# Substitutions in a nanobody against ShcF

The target was the type III chaperone protein ShcF from the Pseudomonas syringae group.

Target sequence: MKNAFDLLIDRLAKDYKMPELPVNQHEHEVYCFDFKEVSIKIYQDAFKWVYFLSDIGVVDTLDSHACQRLLRLNEFNLSTPFFTVGLTERNGGVVHTRIPLLNLDSVEMRRVVEALLNVSGEVKKTFGFV

Starting nanobody, numbered sequentially along the chain: QVQLVESGGGLVRTGGSLRLSCAASGSSFIILVVKWYRQAPGLQREWIATINSYLSTEYASSVEGRFTGSRENEETVYLYLNNLEPEDTAVYYCEVYDYARGEDYWGQGTQVTVSS

In silico complex, binder last:
Amino acid sequence: MKNAFDLLIDRLAKDYKMPELPVNQHEHEVYCFDFKEVSIKIYQDAFKWVYFLSDIGVVDTLDSHACQRLLRLNEFNLSTPFFTVGLTERNGGVVHTRIPLLNLDSVEMRRVVEALLNVSGEVKKTFGFV
Amino acid sequence: QVQLVESGGGLVRTGGSLRLSCAASGSSFIILVVKWYRQAPGLQREWIATINSYLSTEYASSVEGRFTGSRENEETVYLYLNNLEPEDTAVYYCEVYDYARGEDYWGQGTQVTVSS
């Protein structure tokens, strides 16, 4: 039986003409969407937060100037959603946000995904993640 | 499909100002990042600004401090051209890349002419 989150995911997949994703357990289920330049993961936690995360690749080295530029991307602002840009231990770039399920419908879901793709794509190009 | 239309070009004197607009129509596509380019006669197209909703807006050194971008709404972005010089004479283009579909959209351009 599909829950509200699964229905939002189904609609998102349909909007991008992607294969129907299998129905699994509602909580902690990770849905993956592969776009031309980035992939995103979307999942819901036990507290009905929906997480949007993109993996933008890795970069060989970042000097201190590039690291400062990356940190300034997280400068305080009132954008909604607010996206966090971060690094993993192996210089993997990630961009992510979270939004309560109650604040999501099909239109907002698509808006957040398109914004995430834009931020991720521009960061990937600017800093050379591959 | 998204259609981009630039407008606001024209003839101005040195030191004058213009406001260019880049507007999307015929789609629910949300403009989040707009890149501005210009092409003077006989020269290659030159990037001049990236107007960003979620990241820092950036300018080429040739226009920094004189040109300012702003977003009006989800469908329209402005580029304010101040303290114009004859060297700014060019056709100005906006470009939007659709990361979800991997498609690039360009407007047809708007002419800016700066006279002495």
């Amino acid at each position: 039986m599909k829950n509200a989150f699964d229905l939002l995911i189904d609609r998102l997949a349909k909007d991008y003409k992607m294969p129907e994703l299998p129905v699994n357990q509602h909580e902690h289920e990770v849905y993956c969407f592969d776009f031309k330049e980035v992939s995103i993961k979307i999942y819901q936690d036990a507290f009905k937060w929906v997480y949007f995360l993109s993996d933008i690749g890795v970069v060989d080295t970042l000097d201190s100037h590039a690291c400062q530029r990356l940190l300034r991307l997280n400068e305080f602002n009132l954008s909604t959603p607010f996206f966090t840009v971060g690094l993993t231990e192996r210089n993997g770039g990630v961009v992510h946000t979270r939004i309560p399920l109650l604040n999501l419908d099909s239109v907002e879901m698509r808006r957040v995904v398109e914004a995430l793709l834009n931020v991720s794509g521009e960061v990937k190009k600017t800093f050379g993640f591959v | 499909q998204v259609q981009l239309v630039e407008s606001g070009g024209g003839l101005v004197r040195t030191g004058g100002s213009l406001r260019l607009s880049c507007a999307a129509s015929g789609s629910s596509f949300i403009i989040l990042v707009v890149k501005w380019y210009r092409q003077a006669p006989g020269l290659q197209r030159e990037w001049i600004a990236t107007i960003n909703s979620y990241l820092s807006t950036e300018y080429a050194s040739s226009v920094e401090g004189r040109f300012t971008g702003s977003r009006e709404n989800e469908e329209t972005v402005y580029l304010y051209l101040n303290n114009l010089e004859p060297e700014d004479t060019a056709v100005y283009y906006c470009e939007v890349y659709d990361y979800a579909r991997g498609e690039d959209y360009w407007g047809q351009g708007t002419q800016v002419t700066v006279s002495s």

All structures and binding effects described here were predicted by computation rather than measured.

## 1. Mutant N52W

N52W, in the binder's CDR2, greatly increased predicted affinity, and this mutant became the incumbent, the best design so far and the basis for further substitutions. Asn52 had made no stable contact, whereas Trp52 lay against target Leu73, Val119, Glu122 and Val123. The broad indole ring probably covered a largely nonpolar patch on the target's helices that asparagine was too small and polar to use. The nanobody also shifted, and its Ile31 took over from Ile30 and Leu32 at the interface, touching target Glu114 and Ala115 and hydrogen bonding through its backbone to Asn118.

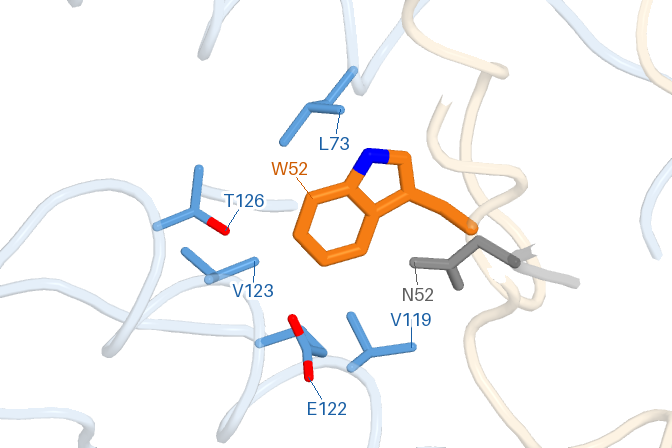
N52W, with the old side chain in gray, the new one in orange, and target Leu73, Val119, Glu122, Val123 and Thr126 in blue. Dashes in these pictures mark polar contacts in a single prediction; the text goes by what most predictions agree on, which may be fewer bonds.

## 2. Mutant S27D+A100H

With S27D in CDR1 and A100H in CDR3, predicted affinity was essentially unchanged, so the incumbent stayed. Binder position 27 had no lasting contact as either serine or aspartate. Ala100 had rested against target Glu114, while the larger His100 reached target Tyr16 and Leu117. Elsewhere, binder Tyr54 gained a backbone hydrogen bond, and Val33 and Leu55 lost some packing. The gains and losses may have offset each other.

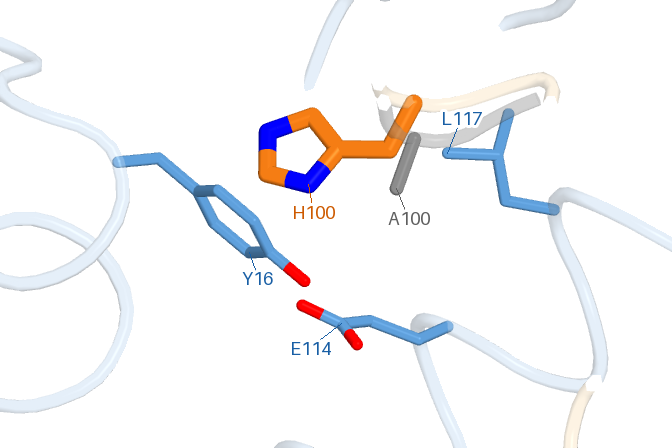
A100H beside target Tyr16, Glu114 and Leu117.

## 3. Mutant W52N+R101F

Predicted affinity decreased sharply with W52N+R101F, and neither substitution was kept. Asn52 only grazed target Glu122, giving up the patch that tryptophan had covered. In CDR3, Phe101 exchanged the arginine's salt bridge with target Glu114 for contact with target Tyr16, and the nanobody moved. Given mutant 1, removing tryptophan was a likely cause, though the lost salt bridge could have contributed.

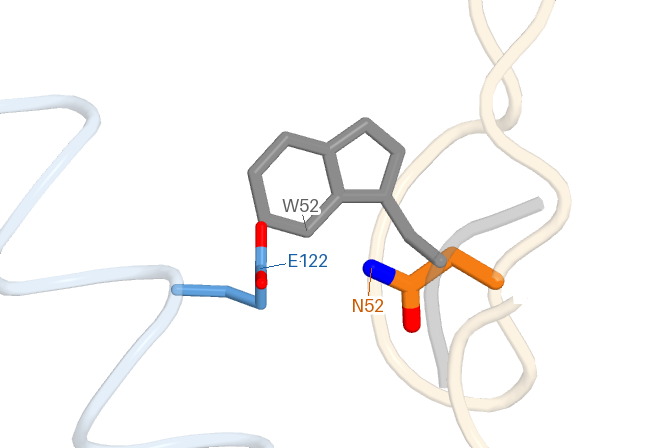
W52N near target Glu122, with the previous binder superimposed on the new pose.

## 4. Mutant V33L+Y54M

V33L in CDR1 and Y54M in CDR2 together caused a large decrease in predicted affinity and were discarded. In the incumbent, Val33 sat against target Asn118, Val119 and Glu122, while Tyr54 met target Ala115 and the loop residues Ser79, Thr80, Pro81 and Phe83. The mutant could not be placed reliably, so its contacts offered no explanation. Leucine may have crowded the helix, or flexible methionine may have been a poor replacement for a flat ring.

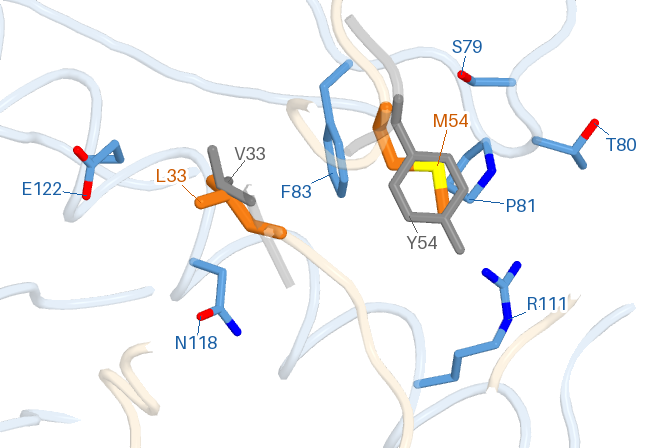
Y54M and V33L with target Ser79, Thr80, Pro81, Phe83, Arg111, Asn118 and Glu122.

## 5. Mutant Y54H+S56P

The CDR2 pair Y54H+S56P increased predicted affinity and joined Trp52 in the incumbent. His54 touched less of the target than tyrosine had, but it stayed against target Pro81 and Phe83, hydrogen bonded to the Pro81 backbone, and formed a backbone-to-backbone bond with Phe83. Pro56 gave up serine's hydrogen bonds to the backbone of target Leu73 and Glu75, resting against those residues and Asn77 instead. A smaller polar ring may have suited the loop's exposed backbone, and proline may have stiffened CDR2, but their contributions were not separated.

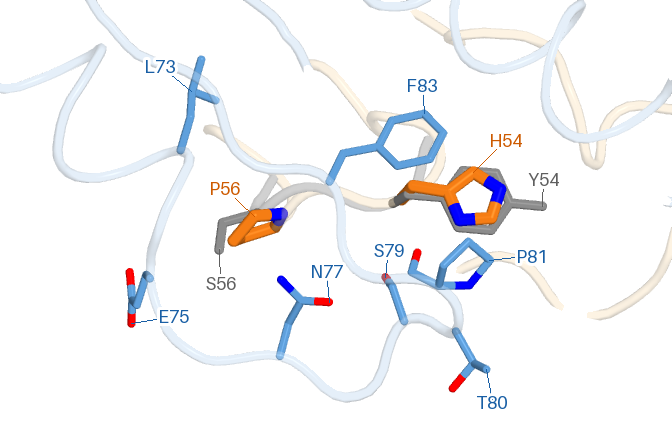
Y54H and S56P among target Leu73, Glu75, Asn77, Pro81 and Phe83.

## 6. Mutant I31Y+K35N

I31Y+K35N, both in CDR1, strongly decreased predicted affinity, leaving the incumbent in place. Tyr31 preserved isoleucine's contacts with target Arg111, Glu114, Ala115 and Asn118 and added a hydrogen bond to Arg111. Lys35 had formed a salt bridge with target Glu122, despite lying near the like-charged target Lys125, and the short, neutral Asn35 scarcely reached that glutamate. Binder His54 also lost its hydrogen bond to target Pro81. The missing charge pair was a plausible cause, although a cost from the bulkier tyrosine could not be excluded.

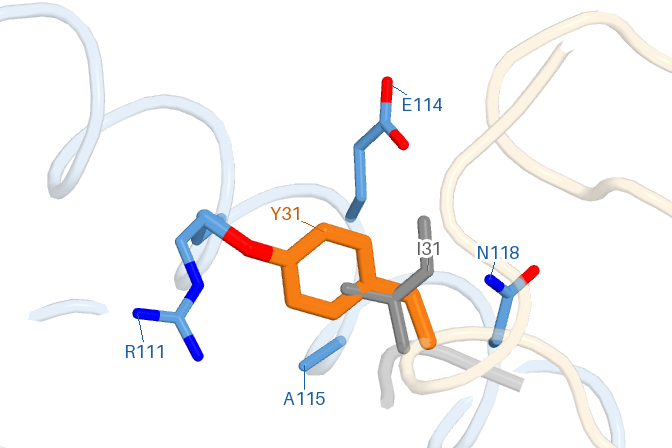
I31Y alongside target Arg111, Glu114, Ala115 and Asn118.

## 7. Mutant S53L+P56T

A large decrease in predicted affinity followed S53L+P56T in CDR2, and the pair was dropped. Ser53 had only brushed target Phe83, Ala115 and Val119. Leu53 made a backbone hydrogen bond to target Ser79 but found no packing for its larger side chain. Thr56 retained proline's contact with target Glu75 and lost Leu73 and Asn77. Binder Ile31 also ceded its helix contacts to Leu32, suggesting that added bulk or lost rigidity had effects beyond CDR2.

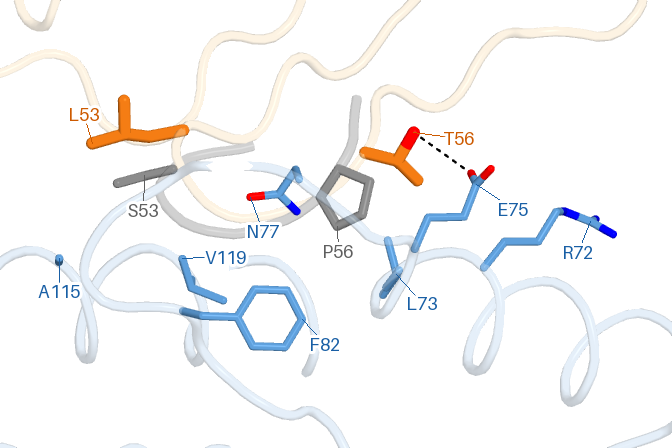
P56T and S53L with target Arg72, Leu73, Glu75, Asn77, Phe82, Ala115 and Val119.

## 8. Mutant W52N+H54F

W52N+H54F decreased predicted affinity steeply and was not carried forward. Asn52 held none of tryptophan's contacts. Phe54, whose ring cannot form histidine's hydrogen bonds, left target Pro81 and Phe83 for Val119. The nanobody repositioned, and its Ile31 came away from target Glu114, Ala115 and Asn118. CDR2 had apparently lost its hold on both the nonpolar patch and the loop, so the cost of phenylalanine alone remained unknown.

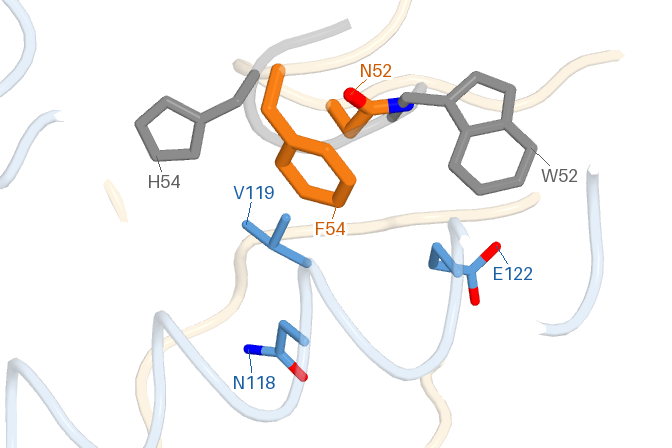
H54F and W52N near target Asn118, Val119 and Glu122, with the previous binder overlaid on the new pose.

## 9. Mutant L55I+Y99F

Combining L55I in CDR2 with Y99F in CDR3 greatly decreased predicted affinity, and the incumbent stood. Leu55 had nestled among target Phe83, Val85 and Val119, whereas isoleucine, which branches closer to the backbone, touched target Leu73 instead. Phe99 kept the ring packing and the backbone bond to target Asn118, and also reached Glu37 and Lys125. Without the hydroxyl, however, it lost the hydrogen bonds to target Glu122 and the Gly121 backbone. Either seemingly conservative substitution could have accounted for the decrease.

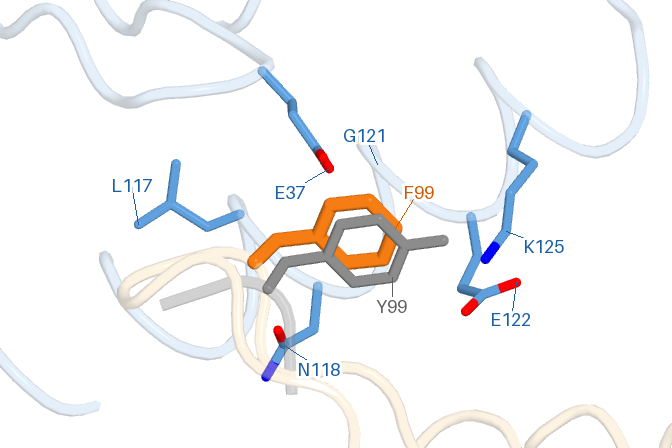
Y99F surrounded by target Glu37, Leu117, Asn118, Gly121, Glu122 and Lys125.

## 10. Mutant I31E

I31E left predicted affinity about level and was not adopted. Binder Glu31 maintained the packing against target Glu114 and Ala115 and the backbone hydrogen bond to Asn118, but no longer touched Arg111. Its methylene groups probably stood in for part of isoleucine's nonpolar surface, while its charge found no salt bridge.

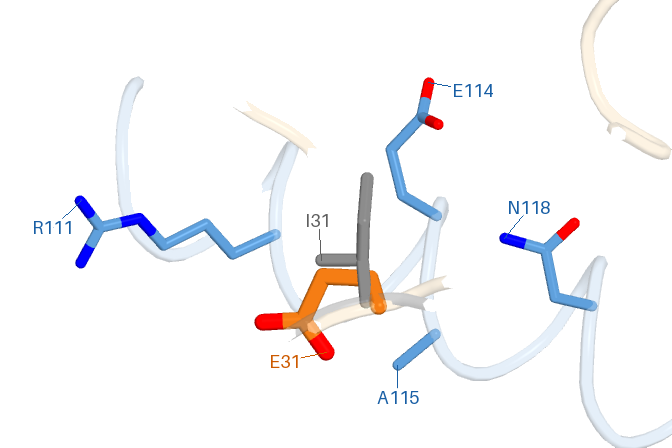
I31E next to target Arg111, Glu114, Ala115 and Asn118.

## 11. Mutant I31A

Predicted affinity decreased greatly with I31A, so isoleucine was retained. Ala31 made no persistent contact, losing even the backbone bond to target Asn118. As the pose changed, binder Val33 separated from target Asn118 and Val119, and His54 lost its hydrogen bond to target Pro81. Taken with the tolerated glutamate, this suggested that position 31 needed enough side-chain length to seat this incumbent, without having to be strictly hydrophobic.

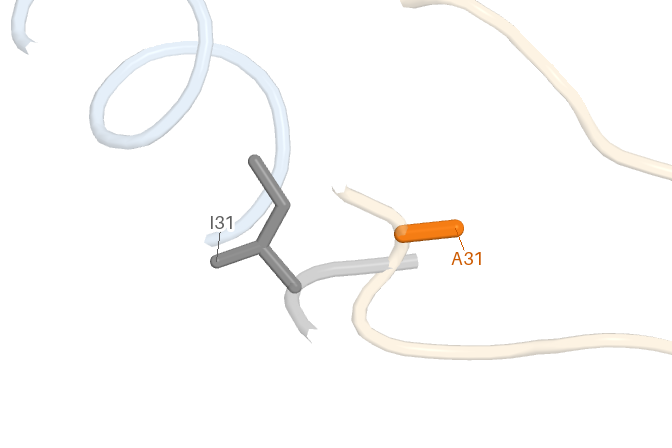
I31A, with the previous binder superimposed on the new pose and no target residue near enough to draw.

## 12. Mutant S53R+Y99F

S53R+Y99F produced a large decrease in predicted affinity and was set aside. In place of serine's glancing contacts, Arg53 hydrogen bonded to target Ser79. Phe99 again lacked the hydrogen bonds to target Gly121 and Glu122, and this time also lost Leu117. The nanobody shifted, and its Ile31 gave up contacts along the target helix. The two Y99F mutants hinted that the hydroxyl mattered, but each carried another substitution, and crowding at position 53 was also plausible here.

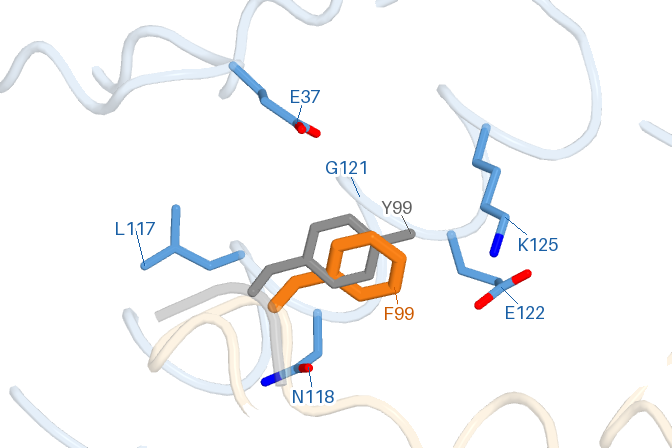
Y99F shown with target Glu37, Leu117, Asn118, Gly121, Glu122 and Lys125.

## 13. Mutant L32Y+A100V

Predicted affinity increased with L32Y in CDR1 and A100V in CDR3, and this mutant became the incumbent. Leu32 had only skimmed target Asn118, whereas Tyr32 lay along Glu114, Ala115 and Asn118 and hydrogen bonded to Glu114. Val100 turned alanine's marginal contact with target Leu117 into steady packing, and binder Tyr99 reached target Glu37.

Binder Ile31 relinquished target Glu114, Ala115 and Asn118, as it had in several rejected mutants. Here tyrosine may have compensated by covering that surface and adding a polar bond, although the extra nonpolar bulk of valine could also have supplied the gain.

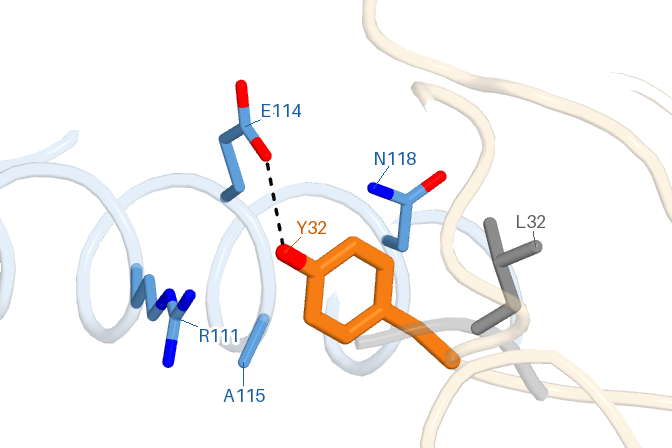
L32Y beside target Arg111, Glu114, Ala115 and Asn118.

## 14. Mutant W52N

On its own, W52N sharply decreased predicted affinity, and tryptophan stayed. Without the indole against target Leu73, Val119, Glu122 and Val123, no dependable binding arrangement emerged. This isolated the substitution shared by mutants 3 and 8, and indicated that the gains made since mutant 1 could not make up for removing Trp52.

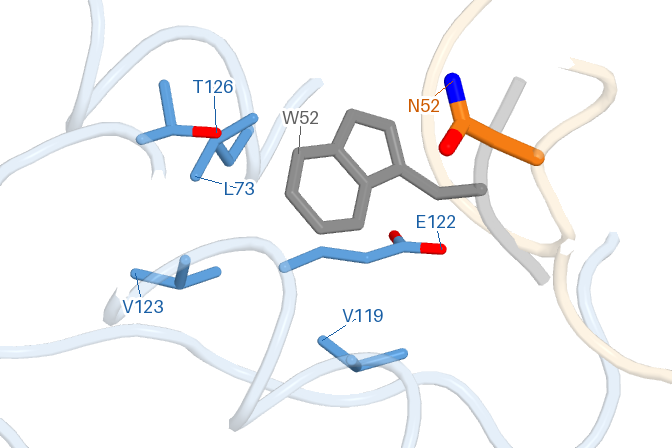
W52N with target Leu73, Val119, Glu122, Val123 and Thr126.

## 15. Mutant R101T

R101T in CDR3 made no appreciable difference to predicted affinity, and the incumbent was retained. Binder Arg101 had paired with target Glu114 in early designs but had no stable contact by this stage, and neither did Thr101. There was presumably little interaction left to lose.

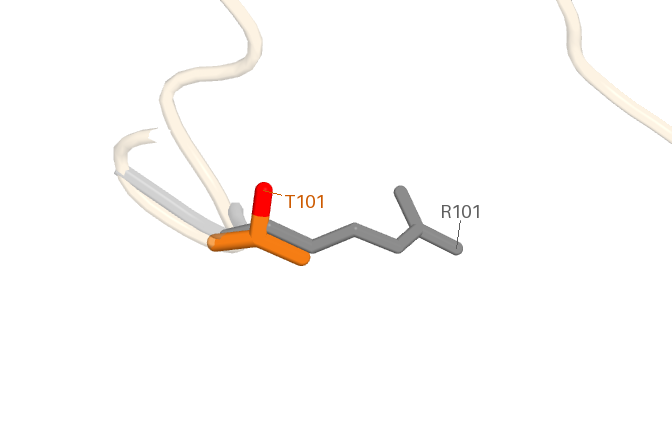
R101T, with no target residue close enough to be shown.

## What the predictions favored

The best design was mutant 13, carrying L32Y+N52W+Y54H+S56P+A100V. Its predicted affinity was greatly increased over the start, and its interface was modelled with confidence.

Final sequence: QVQLVESGGGLVRTGGSLRLSCAASGSSFIIYVVKWYRQAPGLQREWIATIWSHLPTEYASSVEGRFTGSRENEETVYLYLNNLEPEDTAVYYCEVYDYVRGEDYWGQGTQVTVSS

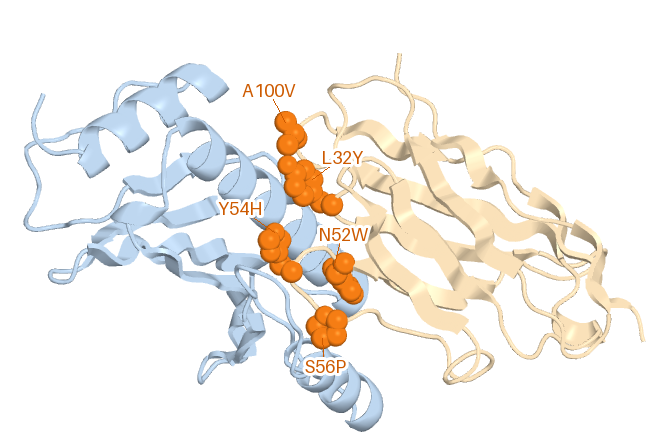
The final complex, with ShcF in pale blue, the nanobody in pale orange, and the side chains changed from the start as orange spheres.

The clearest preference was for tryptophan at binder position 52, spread over target Leu73, Val119, Glu122 and Val123. Nearby, the predictions favored His54 and Pro56 as a pair, with the polar ring bonded to the backbone of the target loop and the proline against target Leu73. Binder Leu55 supplied nonpolar contact with target Phe83, Val85 and Val119.

Along the target helix, they favored another pair: a hydrogen-bonding aromatic, Tyr32, at target Glu114, and a compact hydrophobe, Val100, at target Leu117. Binder Val33, Lys35 and Tyr99 converged on target Glu122, offering packing, a positive charge and a hydroxyl, respectively. Binder Glu58 and framework Glu74 formed salt bridges with target Arg69 and Arg111, respectively, but were never varied.

The predictions argued most directly against asparagine at binder position 52 and, before Tyr32 was introduced, alanine at 31. Bulky residues at 53, loss of the Lys35 charge or Tyr99 hydroxyl, and V33L, Y54M, H54F, L55I and P56T were suspect, though each appeared only in a double mutant. Overall, the predictions favored a binder that covered the nonpolar patch around target Val119 while providing polar partners for target Glu114, Glu122 and the loop backbone at Pro81 and Phe83.